# Minibinder recognition of a dephospho-CoA kinase

The target was the GTP-dependent dephospho-CoA kinase from Candidatus Bathyarchaeota archaeon.

Target sequence: MSLKATEETRRIVKKPLGILLRGESEIRSFLKGFNGPLITVGDIVSESLVQMGFEPRLCIVDGKTMRKPIIVAECLKSGRRIFLLTNPPGTISKDSWNVVREAVSSPNSTIIVDGEEDLLTLVAVQSAPEGSLVLYGQPGEGVVAIRVDESSRKMVSEILGTMTSNV

Starting binder sequence: QEEEEEEEREREFFFRLRFLFIYAYRKNPKLRKNRKMRKLYKRFMKNRNPSSYRSLIEEFIRLLNEVNDEERRRRRRQ

Co-folded model of the target and the binder:
Amino acid sequence: MSLKATEETRRIVKKPLGILLRGESEIRSFLKGFNGPLITVGDIVSESLVQMGFEPRLCIVDGKTMRKPIIVAECLKSGRRIFLLTNPPGTISKDSWNVVREAVSSPNSTIIVDGEEDLLTLVAVQSAPEGSLVLYGQPGEGVVAIRVDESSRKMVSEILGTMTSNV
Amino acid sequence: QEEEEEEEREREFFFRLRFLFIYAYRKNPKLRKNRKMRKLYKRFMKNRNPSSYRSLIEEFIRLLNEVNDEERRRRRRQ
Repeated sequence: MSLKATEETRRIVKKPLGILLRGESEIRSFLKGFNGPLITVGDIVSESLVQMGFEPRLCIVDGKTMRKPIIVAECLKSGRRIFLLTNPPGTISKDSWNVVREAVSSPNSTIIVDGEEDLLTLVAVQSAPEGSLVLYGQPGEGVVAIRVDESSRKMVSEILGTMTSNV
Repeated sequence: QEEEEEEEREREFFFRLRFLFIYAYRKNPKLRKNRKMRKLYKRFMKNRNPSSYRSLIEEFIRLLNEVNDEERRRRRRQ
């Protein structure tokens, strides 16, 4: 049961779904002392966090940015498991739920997405353990951090409720 | 027509992944030290048939994950 974004879905996710962090200093301050699972969605966010010395539990990156091999090389370094996922633009594919759940449960993993990974932020919030942080890029503004808790999962459930089912 | 568009998108995806895995292999000495990975890389570099990129990439990923799992097990035995 794949989900497709509607106009309402796109309007809601245009706004930051969590705390907006501007620049490396704010990101480091926000993550100071954090020891839970860290999940990054997007090539730039994933590369930035790894280059800052963090080890994300899960990086979700898309196939369109494979022209920047330094990002992939960092996400393919020793010790990380690699998963492939097809996720057409504007959708959350049926397979994404199982793949993300398995990847976040594994020792440090990377999912490489054929399609778009943006909406998989929603899957990550629903799939990651409570206390996790999900970080994604807000184009032109910075990095948004979502704490996984009952409140954020409820918000995401409501967003998912605005999407339509694929036949 | 929709099936043809999906096949073209998939082909382009695996074509792009080809360059990224070549780069990763060349940058990671641990991959080059593994005999199975070296053999796979040679097959990968000789292959000019786009229809087989998917299976070669999938095999590369399975072997990479196996190498990483084996390395993790060795560290724990120490």

All structures and binding outcomes described here were computed, not measured.

## The binder's loop and fourth helix

The first variant changed Asn28 to Thr in a binder loop, where the asparagine grazed target Leu76 and Lys77. Predicted affinity increased relative to the starting design, and this variant became the running best. The threonine kept only a faint contact with Lys77, so the contacts did not explain the gain.

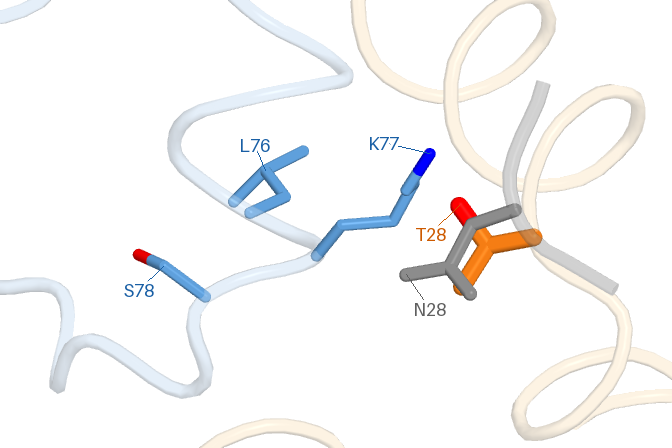
Asn28 to Thr beside target Leu76, Lys77 and Ser78, with the old side chain in gray, the new one in orange and the target's residues in blue. Throughout, dashed lines are the polar contacts of just the one model drawn; some don't hold up in repeat predictions, and the text doesn't count them.

In the binder's fourth helix, Ile61 rested against the target's strand residues Ile82 and Leu84. On mutation of Ile61 to Pro, predicted binding suffered greatly, and the isoleucine stayed. Proline reached the same partners, although binder Leu17 replaced Phe14 against Leu84. Lacking a backbone NH, proline probably strained the helix.

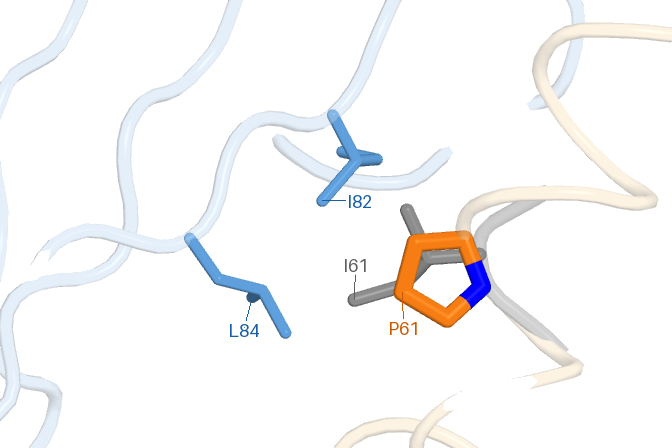
Ile61 to Pro, with target Ile82 and Leu84.

## Contacts with the target's strands

Three mutations came together in the binder's first helix: Arg9 to Phe, Arg16 to Leu and Ala24 to Val. Arg9 had formed a salt bridge with target Asp114, Arg16 had lain against Lys64, and Ala24 against Ala73 and Leu76. Put simply, the trio was predicted to make the binder stick less tightly, and it was dropped.

Phe9 only skimmed target Asp114 and Gly115, Leu16 met Met66, and Val24 met Leu76 and Lys77. Losing the salt bridge may have mattered, but binder Arg54 formed another to Asp114, and no mutation could be singled out.

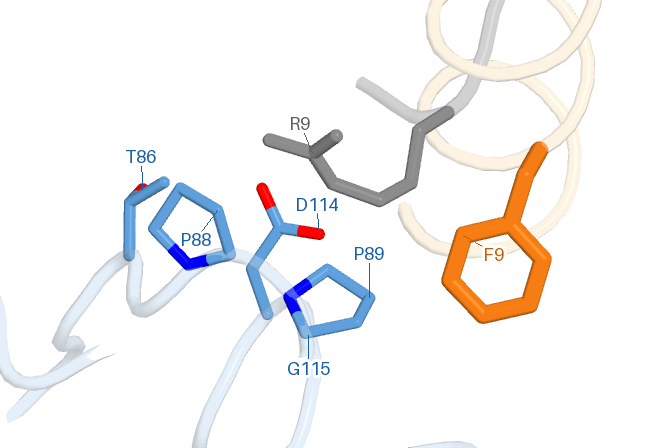
Arg9 to Phe, with target Thr86, Pro88, Pro89, Asp114 and Gly115.

Binder Asn65, which lay against target Arg81 and hydrogen-bonded to the backbone of Ile82, was changed to Phe. Carrying this mutation, the binder formed a far weaker predicted interaction than the running best, and the variant was discarded. The model could not place it reliably on the target. A bulky ring unable to replace the amide's hydrogen bond probably suited this stretch of exposed backbone poorly.

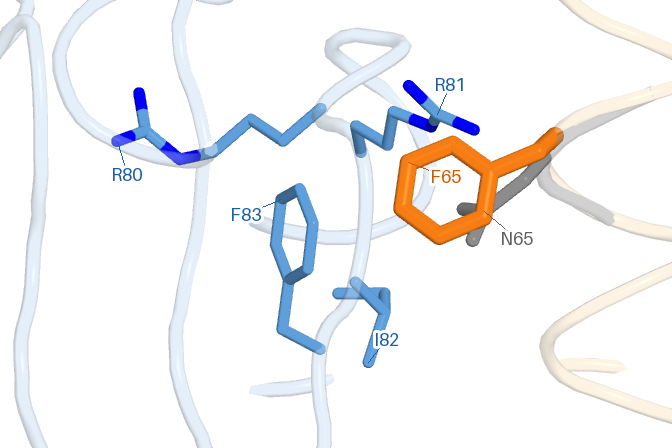
Asn65 to Phe, laid onto the earlier design's pose, with target Arg80, Arg81, Ile82 and Phe83.

Next came Phe13 to Leu, at a binder position whose ring covered target Ile112, Val113 and Asp114. The expected effect on affinity was detrimental, so phenylalanine remained. Leucine retained only the Asp114 contact, suggesting that it was too small to span this patch. A new salt bridge from binder Arg54 to Asp114 did not make up the difference.

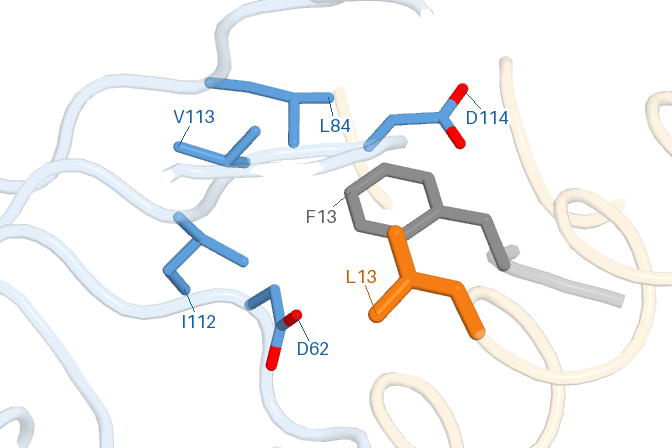
Phe13 to Leu, with target Asp62, Leu84, Ile112, Val113 and Asp114.

## Around the target's helix

One variant combined Arg16 to Gln, Tyr23 to Ile and Glu58 to Gln. The original residues had respectively touched target Lys64, rested on Pro69 and Ala73, and brushed Leu84. Predicted affinity decreased relative to the running best, and none was kept.

Gln16 and Ile23 found no stable partners, while Gln58 still brushed target Leu84. The salt bridge from binder Arg9 to target Asp114 also disappeared. These losses may together have outweighed a new hydrogen bond from binder Asn68 to the backbone of target Gly79.

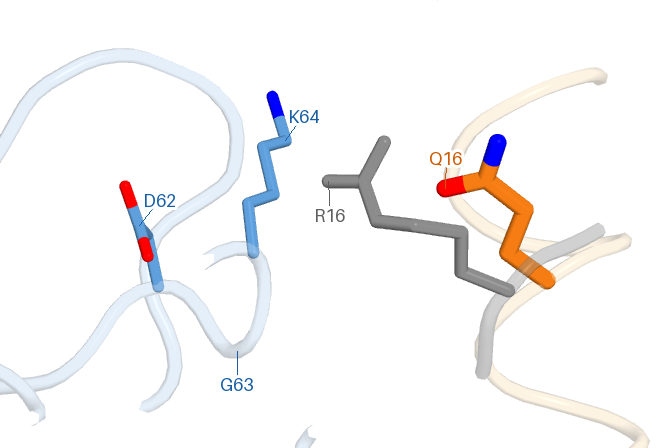
Arg16 to Gln, with target Asp62, Gly63 and Lys64.

Tyr23 to Leu then replaced only the binder ring resting on target Pro69 and Ala73. Predicted binding was essentially unaffected, and the running best stood. Leucine made just a glancing contact with Ala73, which suggested that the tyrosine's packing contributed little.

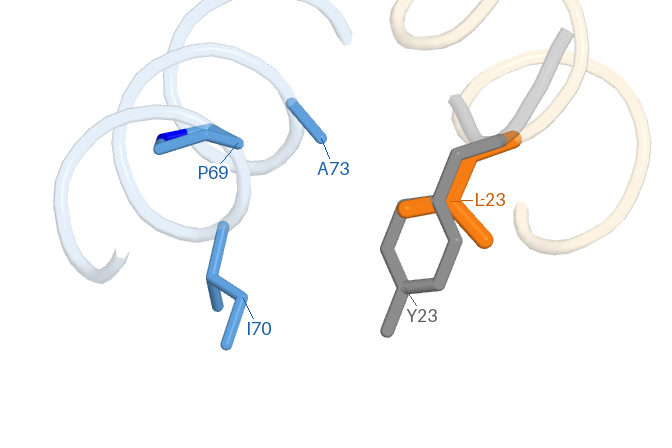
Tyr23 to Leu, with target Pro69, Ile70 and Ala73.

Glu10 to Arg, Leu20 to Arg and Asp69 to Gly were made together. Binder Glu10 had grazed target Asp114, Leu20 had nestled against Pro69 and Val72, and Asp69 had formed a salt bridge with Arg81. The combination was predicted to make the binder hold less tightly and was set aside.

Arg10 still only grazed target Asp114. Arg20 kept Pro69 and hydrogen-bonded to the Gly63 backbone but lost Val72, while Gly69 had no lasting contact. Charge on a hydrophobic patch, the missing salt bridge and glycine's poor helix propensity were all plausible costs.

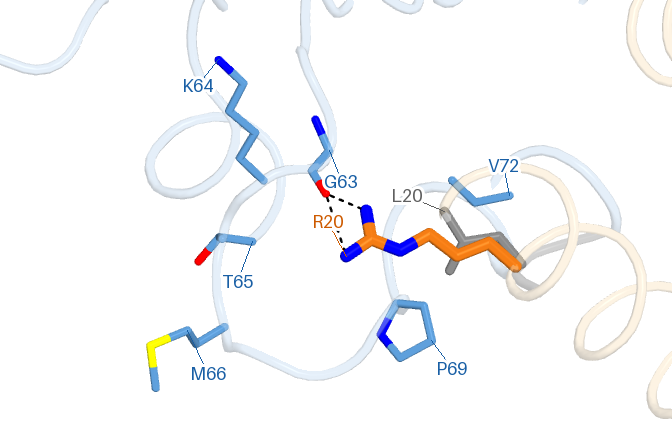
Leu20 to Arg, with target Gly63, Lys64, Thr65, Met66, Pro69 and Val72.

## The target's backbone near Asp62, Val113 and Arg80

Another variant joined Phe13 to Tyr, Tyr23 to His and Leu64 to His. Binder Phe13 had covered target Ile112 through Asp114, Tyr23 had met Pro69 and Ala73, and Leu64 had met Leu76 and Ile82. Carrying all three, the binder formed a stronger predicted interaction and became the running best.

Tyr13 hydrogen-bonded to the backbone of target Asp62 and Val113 while lying against Lys64 and Asp114. His64 preserved the leucine's contacts and added a hydrogen bond to the target's Arg80 backbone, and His23 touched Pro69 and Val72. Rings that both pack and hydrogen-bond probably suited these sites, although the credit belonged to the set.

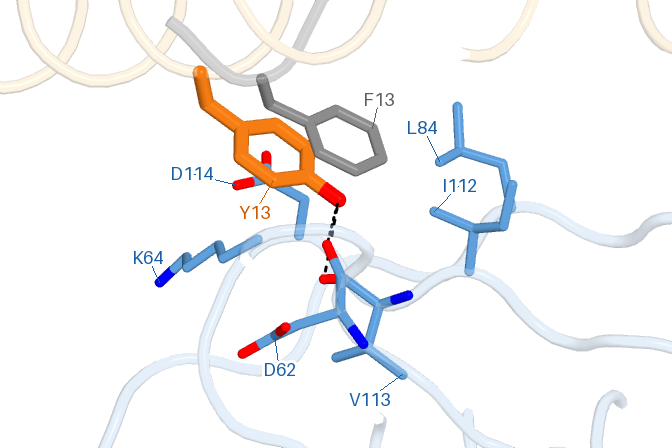
Phe13 to Tyr, with target Asp62, Lys64, Leu84, Ile112, Val113 and Asp114.

Binder Tyr13, now linked to the backbone of target Asp62 and Val113, was changed to Asn. The expected effect on affinity was strongly detrimental, and tyrosine was retained. Asparagine touched and hydrogen-bonded to Asp114 alone. As with leucine earlier, a shorter side chain apparently could not do the work of an aromatic ring.

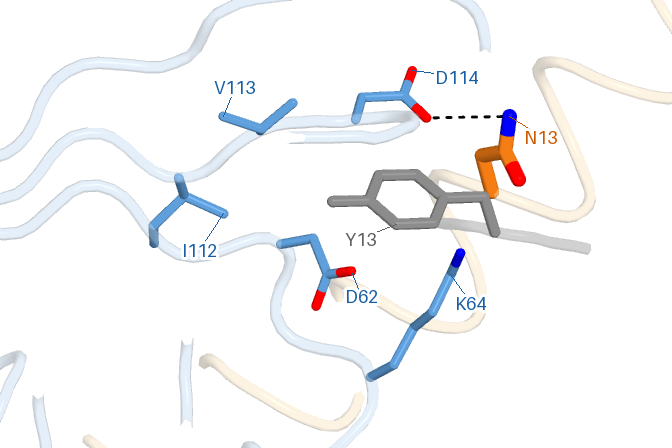
Tyr13 to Asn, with target Asp62, Lys64, Ile112, Val113 and Asp114.

One helical turn along the binder, Leu17 sat against target Ile112. With Leu17 changed to Tyr, predicted affinity fell far below the running best, and the mutation was rejected. Tyr17 kept the Ile112 contact and hydrogen-bonded to the backbone of target Asp62 and Val113. However, binder Tyr13 lost its hold on Asp62 and Lys64, and Arg9 lost its salt bridge. The two tyrosines seemed to compete for one site.

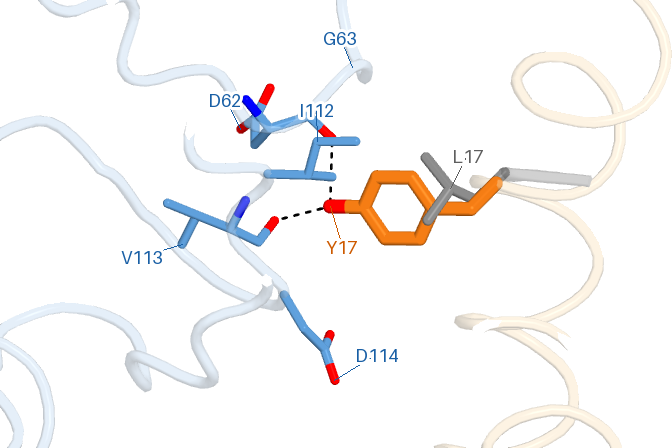
Leu17 to Tyr, with target Asp62, Gly63, Ile112, Val113 and Asp114.

## The target's Gly79 loop and the charged contacts

Binder Arg72, which hydrogen-bonded to the backbone of target Gly79, was changed to Lys. Predicted binding was about the same, so arginine stayed. Lysine lost that bond and only brushed target Pro107, suggesting that the bond was worth little in this design.

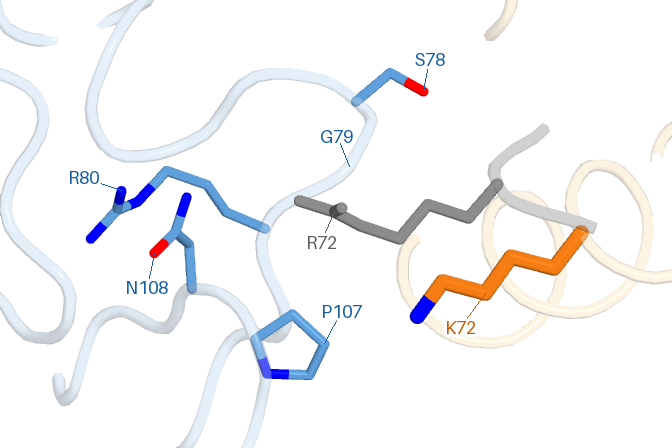
Arg72 to Lys, with target Ser78, Gly79, Arg80, Pro107 and Asn108.

The next mutations were Arg9 to Glu, Phe14 to Trp and Asp69 to Tyr. Binder Arg9 and Asp69 had formed salt bridges with target Asp114 and Arg81 respectively, and Phe14 had touched Leu84 and Asp114. Put simply, this binder was predicted to stick far less tightly, and it went no further.

Neither Glu9 nor Tyr69 held a steady contact. Trp14 kept the phenylalanine's partners, but binder Leu17 lost target Ile112. Breaking both salt bridges and placing an acid near Asp114 may have contributed, despite a new bridge from binder Arg54; the separate effects remained unknown.

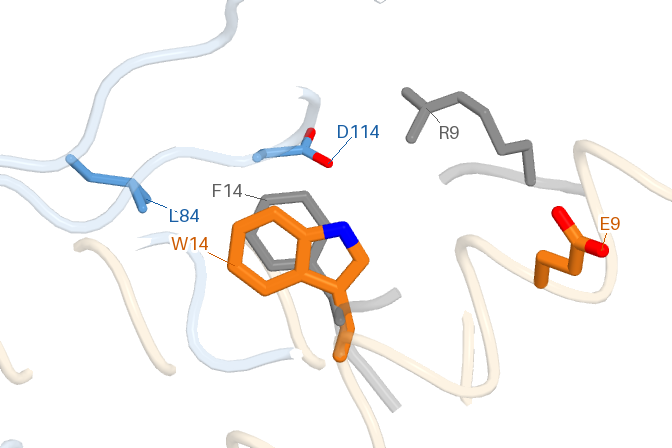
Phe14 to Trp and Arg9 to Glu, with target Leu84 and Asp114.

Binder Asn68, which touched target Gly79 and hydrogen-bonded to the Arg80 backbone, was changed to Thr. Carrying this mutation, the binder formed a stronger predicted interaction and became the running best. Threonine lay against both residues and hydrogen-bonded to the backbone of each. Its compact, hydroxyl-bearing side chain probably fitted the loop more closely. Elsewhere, binder Lys27, Thr28 and Arg72 gained contacts with target Ile70, Ser78 and Arg81 respectively.

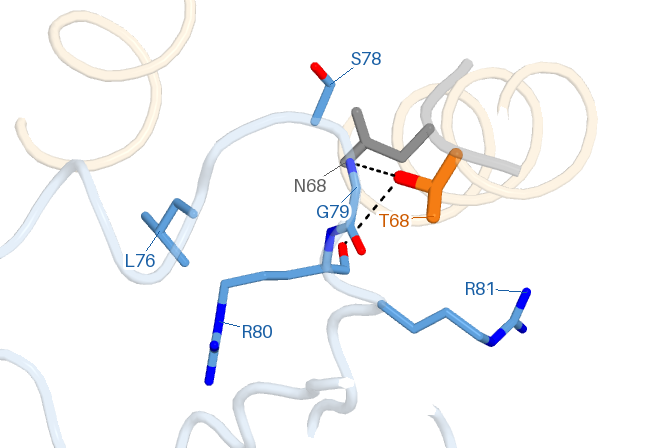
Asn68 to Thr, with target Leu76, Ser78, Gly79, Arg80 and Arg81.

## Along the binder's first and fourth helices

Glu7 to Arg reversed the charge of a binder residue that had no stable target contact. Essentially no effect on affinity was expected, and glutamate remained. Arginine found no partner either, so this position was probably too remote for its charge to matter.

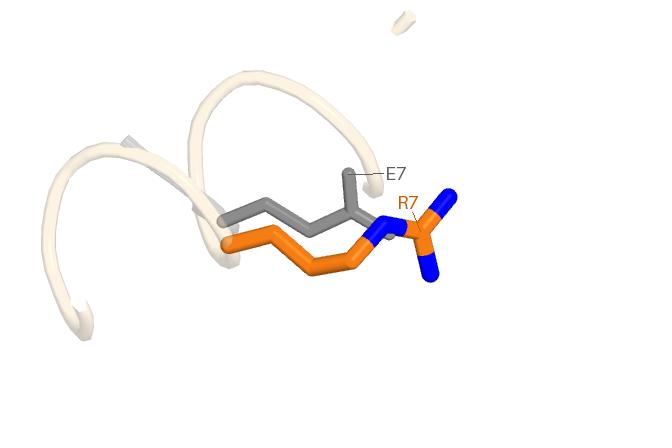
Glu7 to Arg, with no target residue close enough to be drawn.

Binder Leu17, still against target Ile112, was next changed to Val. Predicted affinity dropped far below the running best, and leucine was kept. Valine still touched Ile112, but binder Tyr13 traded its hydrogen bonds to the Asp62 and Val113 backbone for one to Ile112. Since both larger and smaller replacements disturbed Tyr13, leucine probably helped to position that ring.

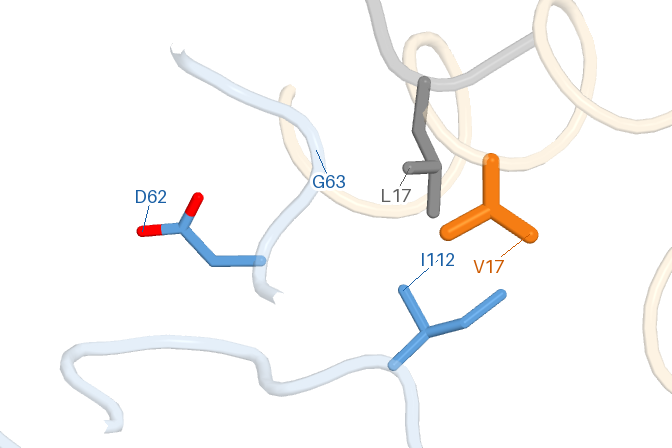
Leu17 to Val, with target Asp62, Gly63 and Ile112.

Binder His64 by now lay against target Lys77 and Ile82 and hydrogen-bonded to the backbone of Lys77 and Arg80. On mutation of His64 to Ala, predicted binding suffered greatly, and histidine stayed. Alanine merely skimmed target Leu76, the binder shifted on the target, and even Tyr13 lost its Asp62 and Val113 hydrogen bonds. Position 64 apparently needed bulk, which leucine had also supplied, to steady the whole arrangement.

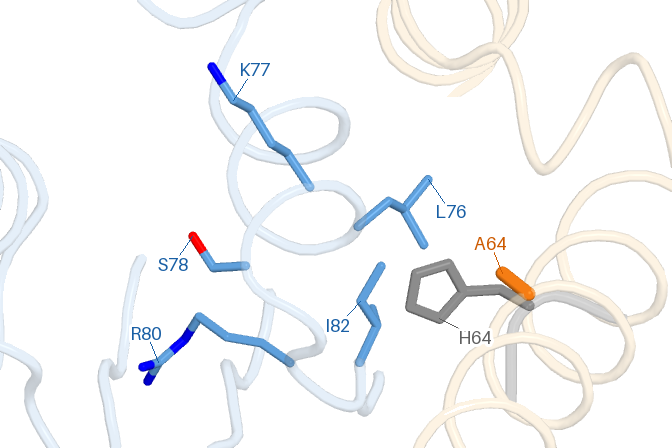
His64 to Ala, with target Leu76, Lys77, Ser78, Arg80 and Ile82.

## What the target wants from a binder

The best design overall carried Phe13 to Tyr, Tyr23 to His, Asn28 to Thr, Leu64 to His and Asn68 to Thr. It was predicted to bind far better than the starting design, with a confidently modelled interface.

Final binder sequence: QEEEEEEEREREYFFRLRFLFIHAYRKTPKLRKNRKMRKLYKRFMKNRNPSSYRSLIEEFIRLHNEVTDEERRRRRRQ

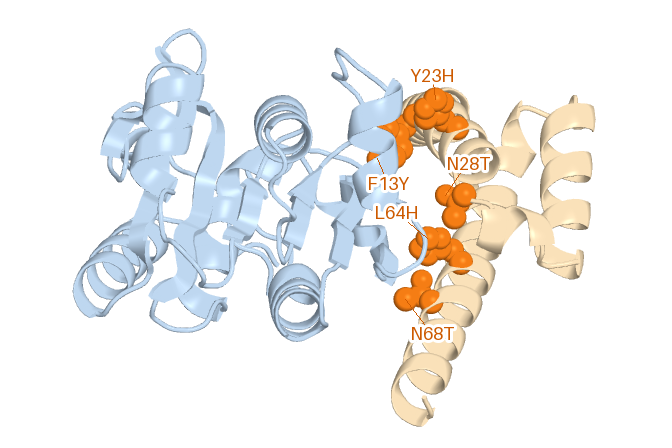
The final complex, with the target in pale blue, the binder in pale orange and the side chains that differ from the start as orange spheres.

The predictions favored hydrophobic packing combined with hydrogen bonds to the target's exposed backbone. On the binder's first helix, this meant an aromatic residue at 13, with tyrosine reaching target Asp62 and Val113, and leucine at 17 against Ile112. On the fourth helix, it meant Ile61 against target Ile82, a bulky histidine at 64, and the small polar Asn65 and Thr68 bonding to the target backbone between Gly79 and Ile82.

Binder Phe14, Leu20 and the salt-bridging Arg9 and Asp69 also appeared worth keeping, although they were changed only in combinations. Threonine was favored at 28 for no evident reason, while positions 7, 23 and 72 tolerated the single mutations tried.

The predictions disfavored proline at 61, a bulky hydrophobic ring at 65, short side chains at 13 or 64, and either tyrosine or valine at 17, where a replacement could keep its own contact yet unsettle a neighbor's.